Design review of a minibinder against proteasome assembly chaperone 3

The target, proteasome assembly chaperone 3 from Araneoidea: MKDIERWEMSSKTGKGIVCGRSTEINITEFRNKYFVIITDCGKIGSMVQVQIENSGSETICNPKVLFGIDKPEVLAVASSLAETCNFKKPVVFGLSLKLYSGSTVKEVTDLLIDIIGVEKST

The starting binder, 64 residues long: NETGLEKIARFVLRQIMEEGEADEEQAKKFLRILKEQNRDYGISEEDLDKALDKVFEEVKKELQ

The site is a set of target strands and their adjoining loops. Target Phe30, Phe35, Ile37, Ile44, Met47, Leu66 and Phe67 offer nonpolar surface to the binder's first two helices. The binder loop between those helices meets the target loop carrying Arg31, Asn32 and Lys33, while the binder loop after helix 2 runs beside target Gly42 to Ile44. All structures and binding changes described here are computed predictions, not experimental observations.

Trial 1. Q15E, E21L and Q26W alter the starting binder. In helix 1, Gln15 hydrogen-bonds to target Lys33; loop residue Glu21 bonds to target Arg31 and Asn32; and Gln26 in helix 2 contacts target Arg6, Trp7 and Met9. Once these replacements are introduced, the predicted interaction weakens sharply. No reliable pose emerges, so lost hydrogen bonding is only a possible cause.

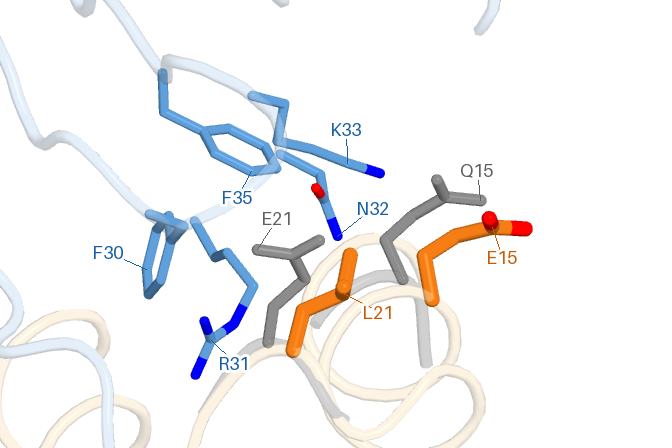
E21L and Q15E overlaid on the earlier pose near target Phe30 to Lys33, with old side chains gray, new ones orange and target residues blue. These views use one predicted model apiece and draw its polar contacts as dashes; a bond that most other predictions lack is treated as absent in the text.

Trial 2. E19N replaces a helix 1 glutamate that forms a salt bridge with target Lys33. This replacement is predicted to make the binder bind much worse. The variant cannot be placed with confidence. Asparagine is shorter and uncharged, but there are no modelled contacts to explain so large an effect.

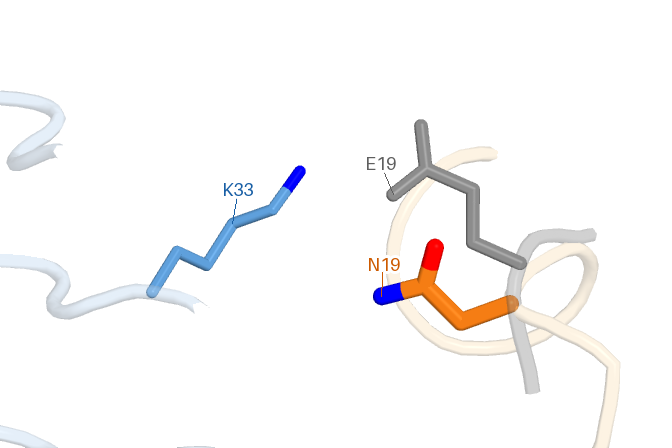
E19N overlaid on the earlier pose beside target Lys33.

Trial 3. F11Y, I16K and I33T change both contact helices. Binder Phe11 rests on target Leu66, Ile16 on target Phe30 and Phe35, and Ile33 on target Asn26. The predicted consequence is greatly weakened binding, and the starting design stays. There is no dependable pose; added polarity against nonpolar surface, especially the lysine's charge, may be responsible.

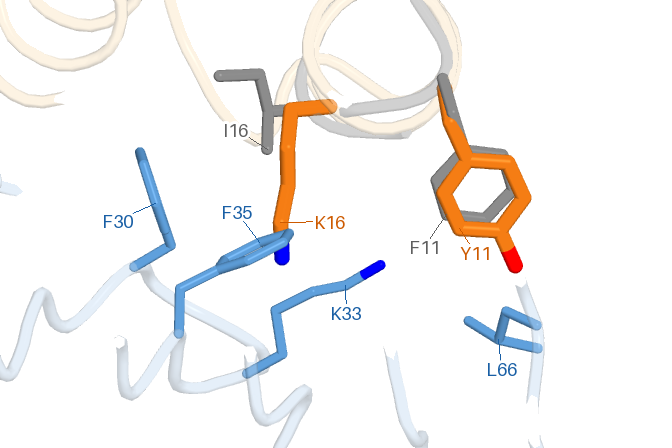
I16K and F11Y overlaid on the earlier pose near target Phe30, Phe35 and Leu66.

Trial 4. Q37F replaces a helix 2 glutamine that touches and hydrogen-bonds to target Glu24. Introducing it raises the predicted affinity, and the variant becomes the best design so far. The ring lies across target Thr13, Glu24, Ile25, Asn26 and Ile37, and binder Asp40 gains a salt bridge to target Lys43. Broad packing over the strands probably outweighs the lost hydrogen bond.

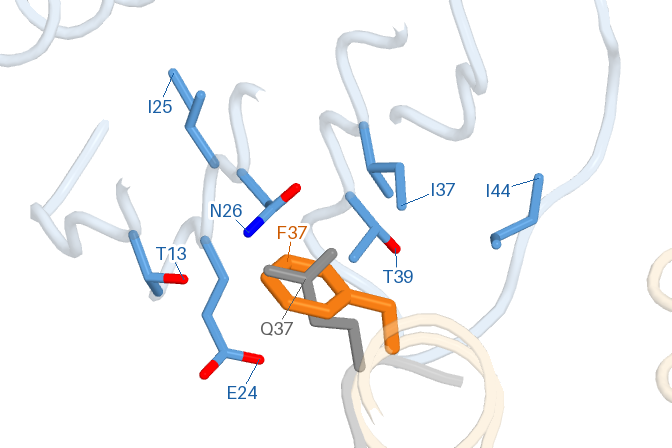
Q37F with target Thr13, Glu24, Ile25, Asn26 and Ile37.

Trial 5. V12A shortens a helix 1 residue touching target Phe35, and N38H changes a loop residue that lies against target Lys43 and Ile44, bonding to the latter's backbone. Next to the best design so far, the variant is predicted to bind better, and both replacements are kept. Those contacts persist, and binder Phe11 gains target Phe67. A smaller residue may let helix 1 settle closer, but neither replacement is tested alone.

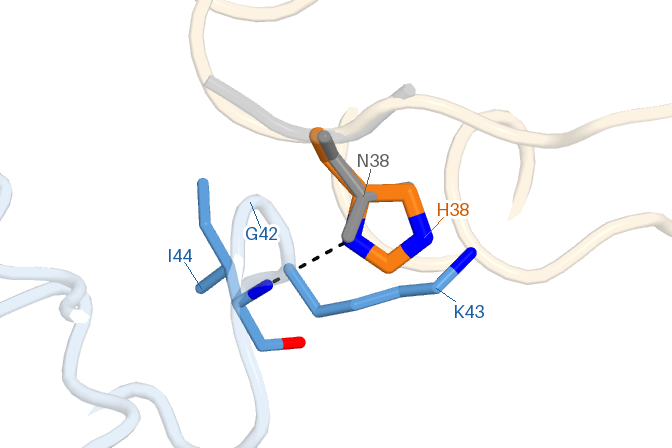
N38H with target Gly42, Lys43 and Ile44.

Trial 6. E21D, D40M and K54R come together. Binder Glu21 contacts target Phe30 to Lys33, Asp40 pairs with target Lys43, and Lys54 in helix 3 has no lasting contact. Once they are introduced, the modelled interaction strengthens, and all are carried forward. Binder Asp21 bonds to target Asn32 and forms a salt bridge with target Lys33, while Met40 only grazes the target and Arg54 stays clear. The shorter acid may fit this loop well, though its share is not isolated.

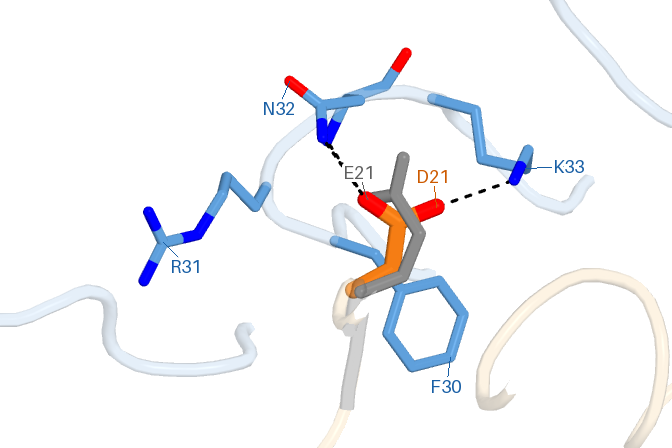
E21D with target Phe30, Arg31, Asn32 and Lys33.

Trial 7. E19K and D21L replace the binder's acidic partners for target Lys33, and A22I enlarges a loop residue touching target Phe30. Together they are predicted to make binding much worse. Binder Lys19 finds no stable partner, Leu21 only brushes the target, and the pose shifts. Removing the acids while adding a positive charge near target Lys33 probably loosens this edge.

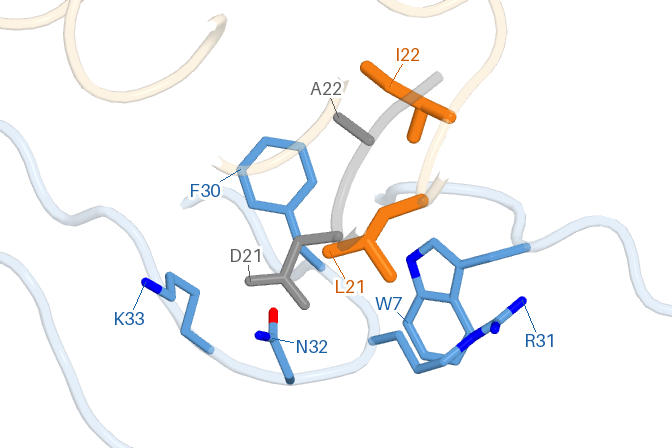
D21L and A22I with target Trp7 and Phe30 to Lys33.

Trial 8. F11V, Q15V and I16M alter helix 1, where Phe11 touches target Met47 and Phe67, Gln15 target Lys33 and Leu66, and Ile16 target Phe30. The computed consequence is roughly preserved binding, and the replacements are not kept. Binder Val11 adds target Leu66, Val15 rests on target Lys33, and Met16 adds target Lys33 and Phe35. This face seems to accept several nonpolar shapes.

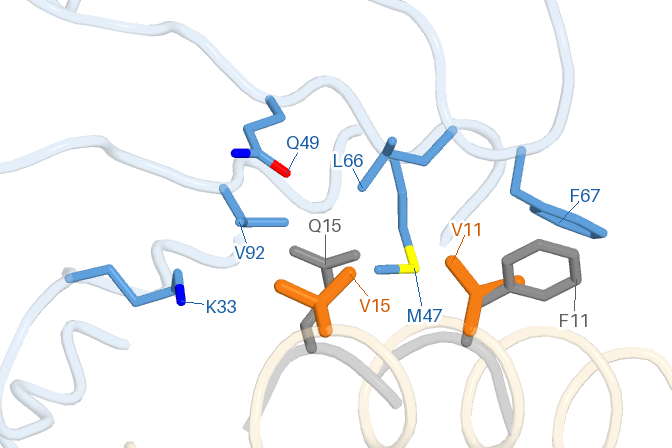
Q15V and F11V with target Lys33, Met47, Leu66 and Phe67.

Trial 9. E18K, E24D and Y41P change binder residues in helix 1, helix 2 and the following loop, none in sustained contact with the target. Introducing them leaves the predicted affinity about level, so the best design so far stands. Of the new residues only Pro41 reaches the target, skimming its Lys43, which probably explains the indifference.

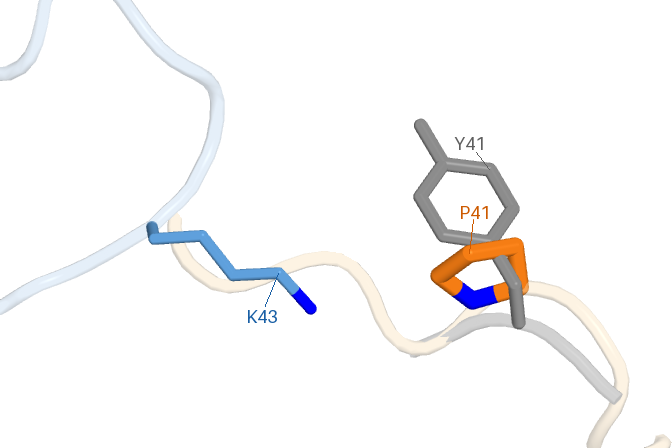
Y41P beside target Lys43.

Trial 10. F11I, Q15L and E19S alter helix 1. Binder Phe11 touches target Met47 and Phe67, Gln15 contacts target Lys33 and Leu66, and Glu19 pairs with that lysine. Next to the best design so far, this variant is expected to bind better, and it takes over. Binder Ile11 adds target Leu66, Leu15 reaches target Val92, and Ser19 hydrogen-bonds to target Lys33. Better nonpolar fit may contribute, and a charge at position 19 appears dispensable in this setting.

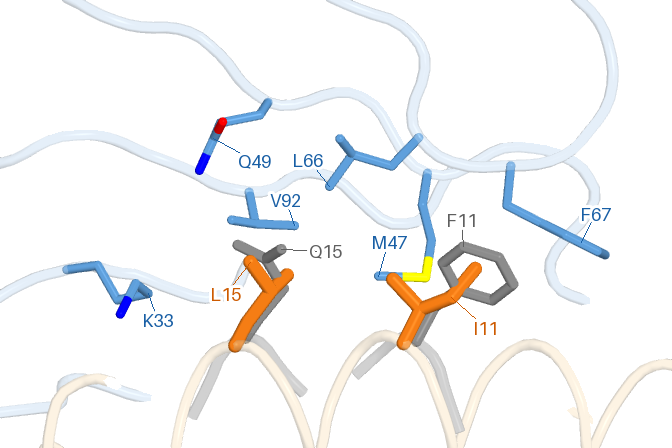
Q15L and F11I with target Met47, Leu66, Phe67 and Val92.

Trial 11. D21S, F30E and I33V change the first loop and helix 2. Binder Asp21 grips the target's Lys33 loop, binder Phe30 sits on target Thr28, Phe30 and Phe35, and Ile33 touches target Asn26. Once they are introduced, the predicted interaction weakens greatly. No trustworthy pose results. Placing an acid against aromatic rings and losing the loop's salt bridge are both plausible causes.

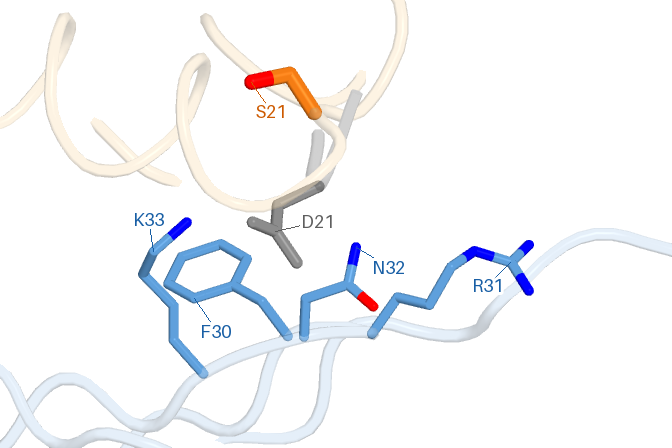
D21S overlaid on the earlier pose near target Phe30 to Lys33.

Trial 12. I8R, K29I and R39K are combined. Binder Ile8 touches target Ile44, Met47 and Phe67, Lys29 touches target Met9, and Arg39 bonds to target Glu24, Gly42 and Lys43. The binder is predicted to bind much as before, and nothing is adopted. Binder Arg8 and Ile29 retain the packing, with Arg8 also bonding to the backbone of target Gly45. Binder Lys39 keeps the backbone bonds but loses the salt bridge to target Glu24, so gains and losses may cancel.

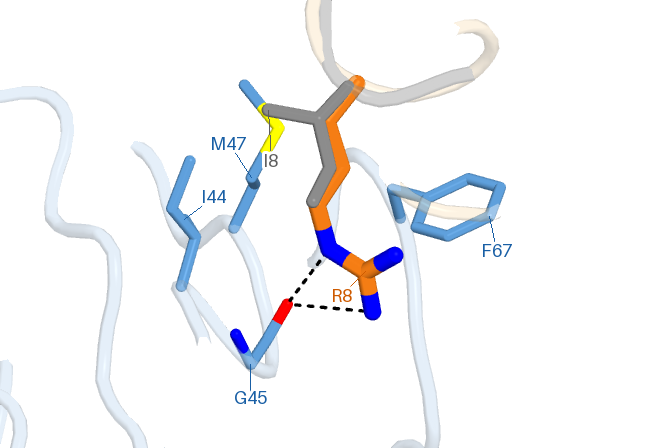
I8R with target Ile44, Gly45, Met47 and Phe67.

Trial 13. L15F, K29L and F30H change both contact helices. Binder Leu15 touches target Val92, Lys29 target Met9, and binder Phe30 target Thr28, Phe30 and Phe35. The predicted consequence is severely weakened binding. Binder Phe15 loses target Val92, while Leu29 and His30 keep their neighbours. The contacts explain little of so large a drop; a bulky ring at 15 or a more polar one at 30 may fit poorly.

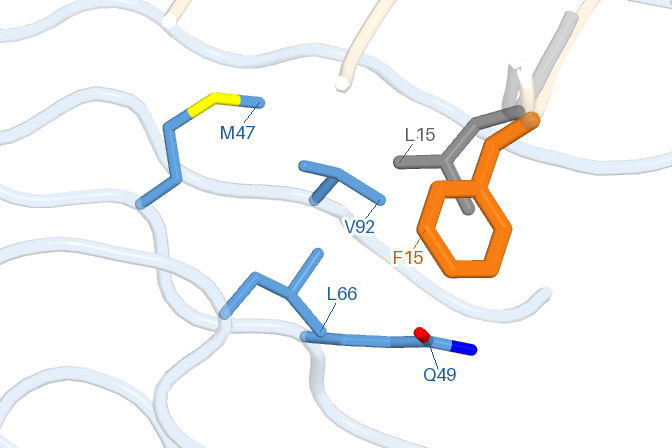
L15F with target Met47, Gln49, Leu66 and Val92.

Trial 14. L15H, I16M and F37R replace binder residues resting, respectively, on target Val92, target Phe30 and the strands around target Ile25 and Ile37. Introducing them lowers the predicted affinity. Binder His15 bonds to target Lys33 and Gln49, Met16 keeps target Phe30, and Arg37 bonds to target Thr13 and pairs with target Glu24. The new polar links apparently do not repay the lost packing.

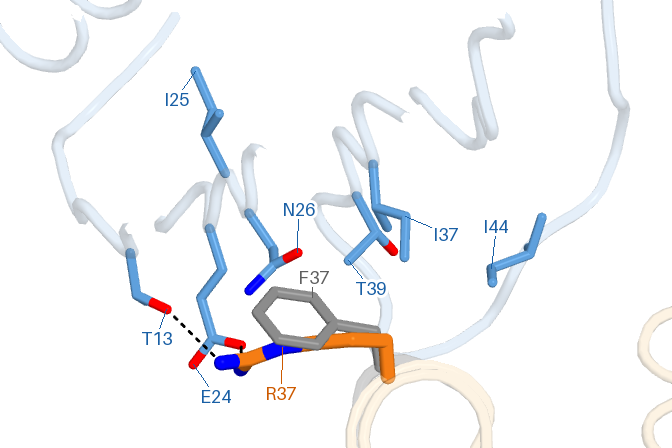
F37R with target Thr13, Glu24, Ile25 and Ile37.

Trial 15. I11V, D21F and R39S come together. Binder Ile11 touches target Met47, Leu66 and Phe67, while Asp21 and Arg39 bond to the target loops at Lys33 and Gly42. Next to the best design so far, the variant is predicted to bind far worse. Binder Val11 loses target Leu66, Phe21 touches target Arg31 and Asn32 without bonding, and Ser39 disengages. Loosening both binder loops is the likely cost.

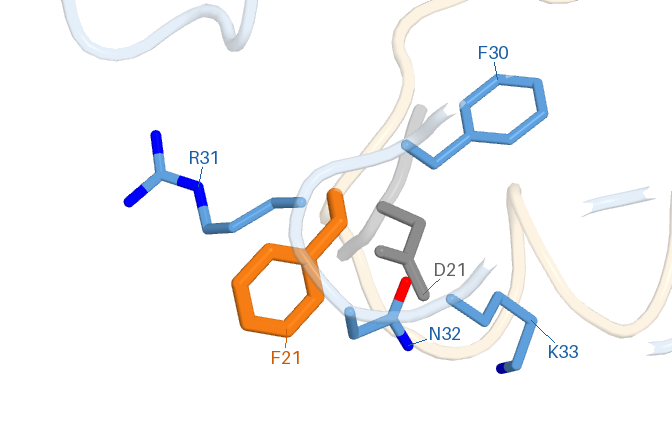
D21F with target Phe30 to Lys33.

Trial 16. I16T, D23E and F37I alter binder Ile16 on target Phe30, Asp23 paired with target Arg6, and Phe37 on the strands. Once they are introduced, the computed interaction weakens markedly. The pose moves: binder Thr16 still touches target Phe30, but Glu23 loses the salt bridge and the new isoleucine scarcely reaches target Ile37. Losing the ring's coverage may matter, though the other replacements could contribute.

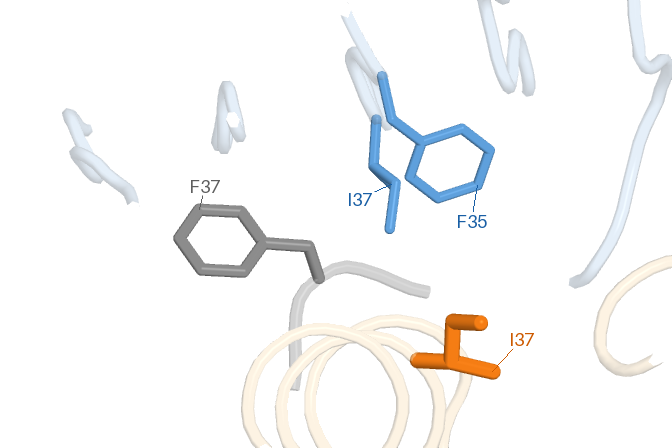
F37I near target Phe35 and Ile37, with the old binder overlaid on the new pose.

Trial 17. D21E lengthens the binder acid at the target's Lys33 loop, and Q26E replaces a glutamine contacting target Trp7 and Met9. Introducing them roughly maintains the predicted affinity, and neither is kept. Binder Glu21 retains the salt bridge and bonds to the loop's backbone, while Glu26 bonds to the backbone of target Met9. Either acid seems workable at position 21 here.

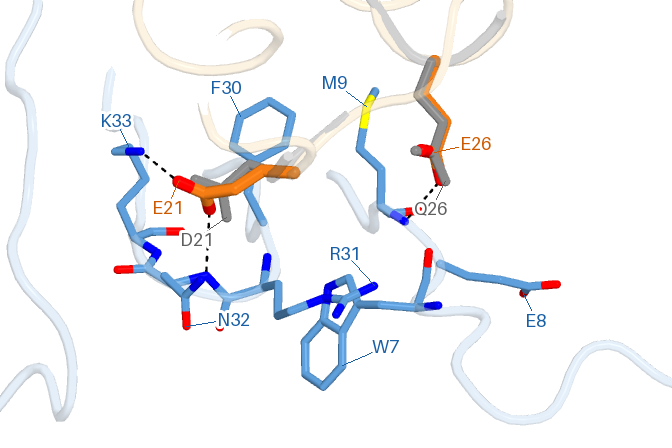
D21E and Q26E with target Trp7 to Met9 and Phe30 to Lys33.

Trial 18. D21S, H38S and R39H change the binder loops. Binder Asp21 holds the target's Lys33 loop, His38 contacts target Lys43 and Ile44, and Arg39 bonds to target Glu24, Gly42 and Lys43. They are predicted to make the binder bind far worse. Binder Ser21 keeps target Phe30 and hydrogen-bonds to target Lys33, but Ser38 and His39 merely graze target Gly42. The lost salt bridges and backbone bonds probably account for the decline.

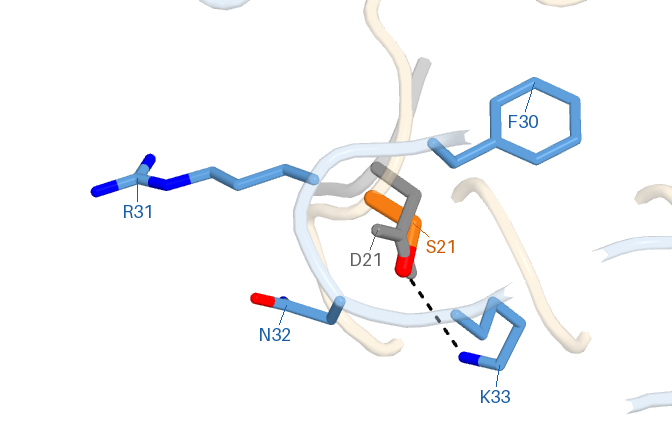
D21S with target Phe30 to Lys33.

Trial 19. L15I changes the branching of a helix 1 residue that touches target Val92 and bonds through its backbone to target Lys33. The predicted consequence is essentially preserved binding, so leucine stays. Binder Ile15 lacks that bond but lies against target Lys33, Leu66 and Val92, suggesting that either isomer fills the space.

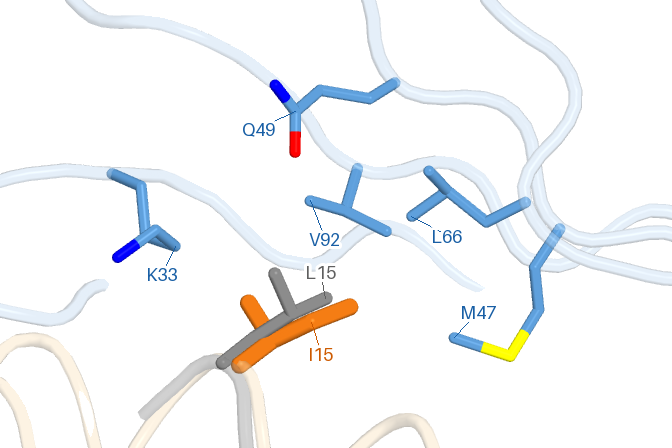
L15I with target Lys33, Leu66 and Val92.

The best design overall comes from trial 10 and carries F11I, V12A, Q15L, E19S, E21D, Q37F, N38H, D40M and K54R. It is predicted to bind far better than the start, with a confidently modelled interface.

Its sequence: NETGLEKIARIALRLIMESGDADEEQAKKFLRILKEFHRMYGISEEDLDKALDRVFEEVKKELQ

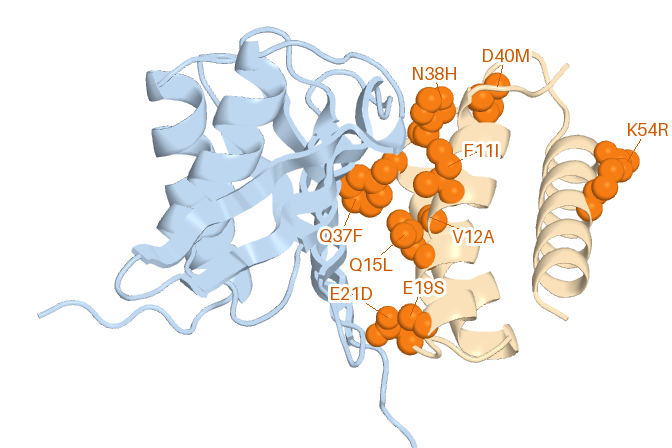
The final complex, with the target pale blue, the binder pale orange and side chains that differ from the start as orange spheres.

The predictions favor a nonpolar helical face held by polar loops. The clearest preference is phenylalanine at binder position 37, spread over the target strands. Binder Ile8, Ile11 and Leu15 cover target Ile44, Met47, Leu66, Phe67 and Val92, while binder Ala12, Ile16 and Phe30 meet target Phe30 and Phe35. There is some latitude: isoleucine serves at 15, and arginine at 8 is tolerated in combination.

At the edges, the predictions favor an acid at binder position 21 for the target's Lys33 loop, serine or glutamate at 19, and aspartate at 23 facing target Arg6. They also favor histidine at 38 and a long basic residue at 39, preserving the hydrogen bonds along target Gly42 to Ile44. They argue against asparagine at 19, uncharged residues at 21, polar residues at 16 or 30, rings at 15, and giving up the ring at 37. Apart from asparagine at 19, these cautions rest mainly on combined replacements, so the weight of each remains uncertain.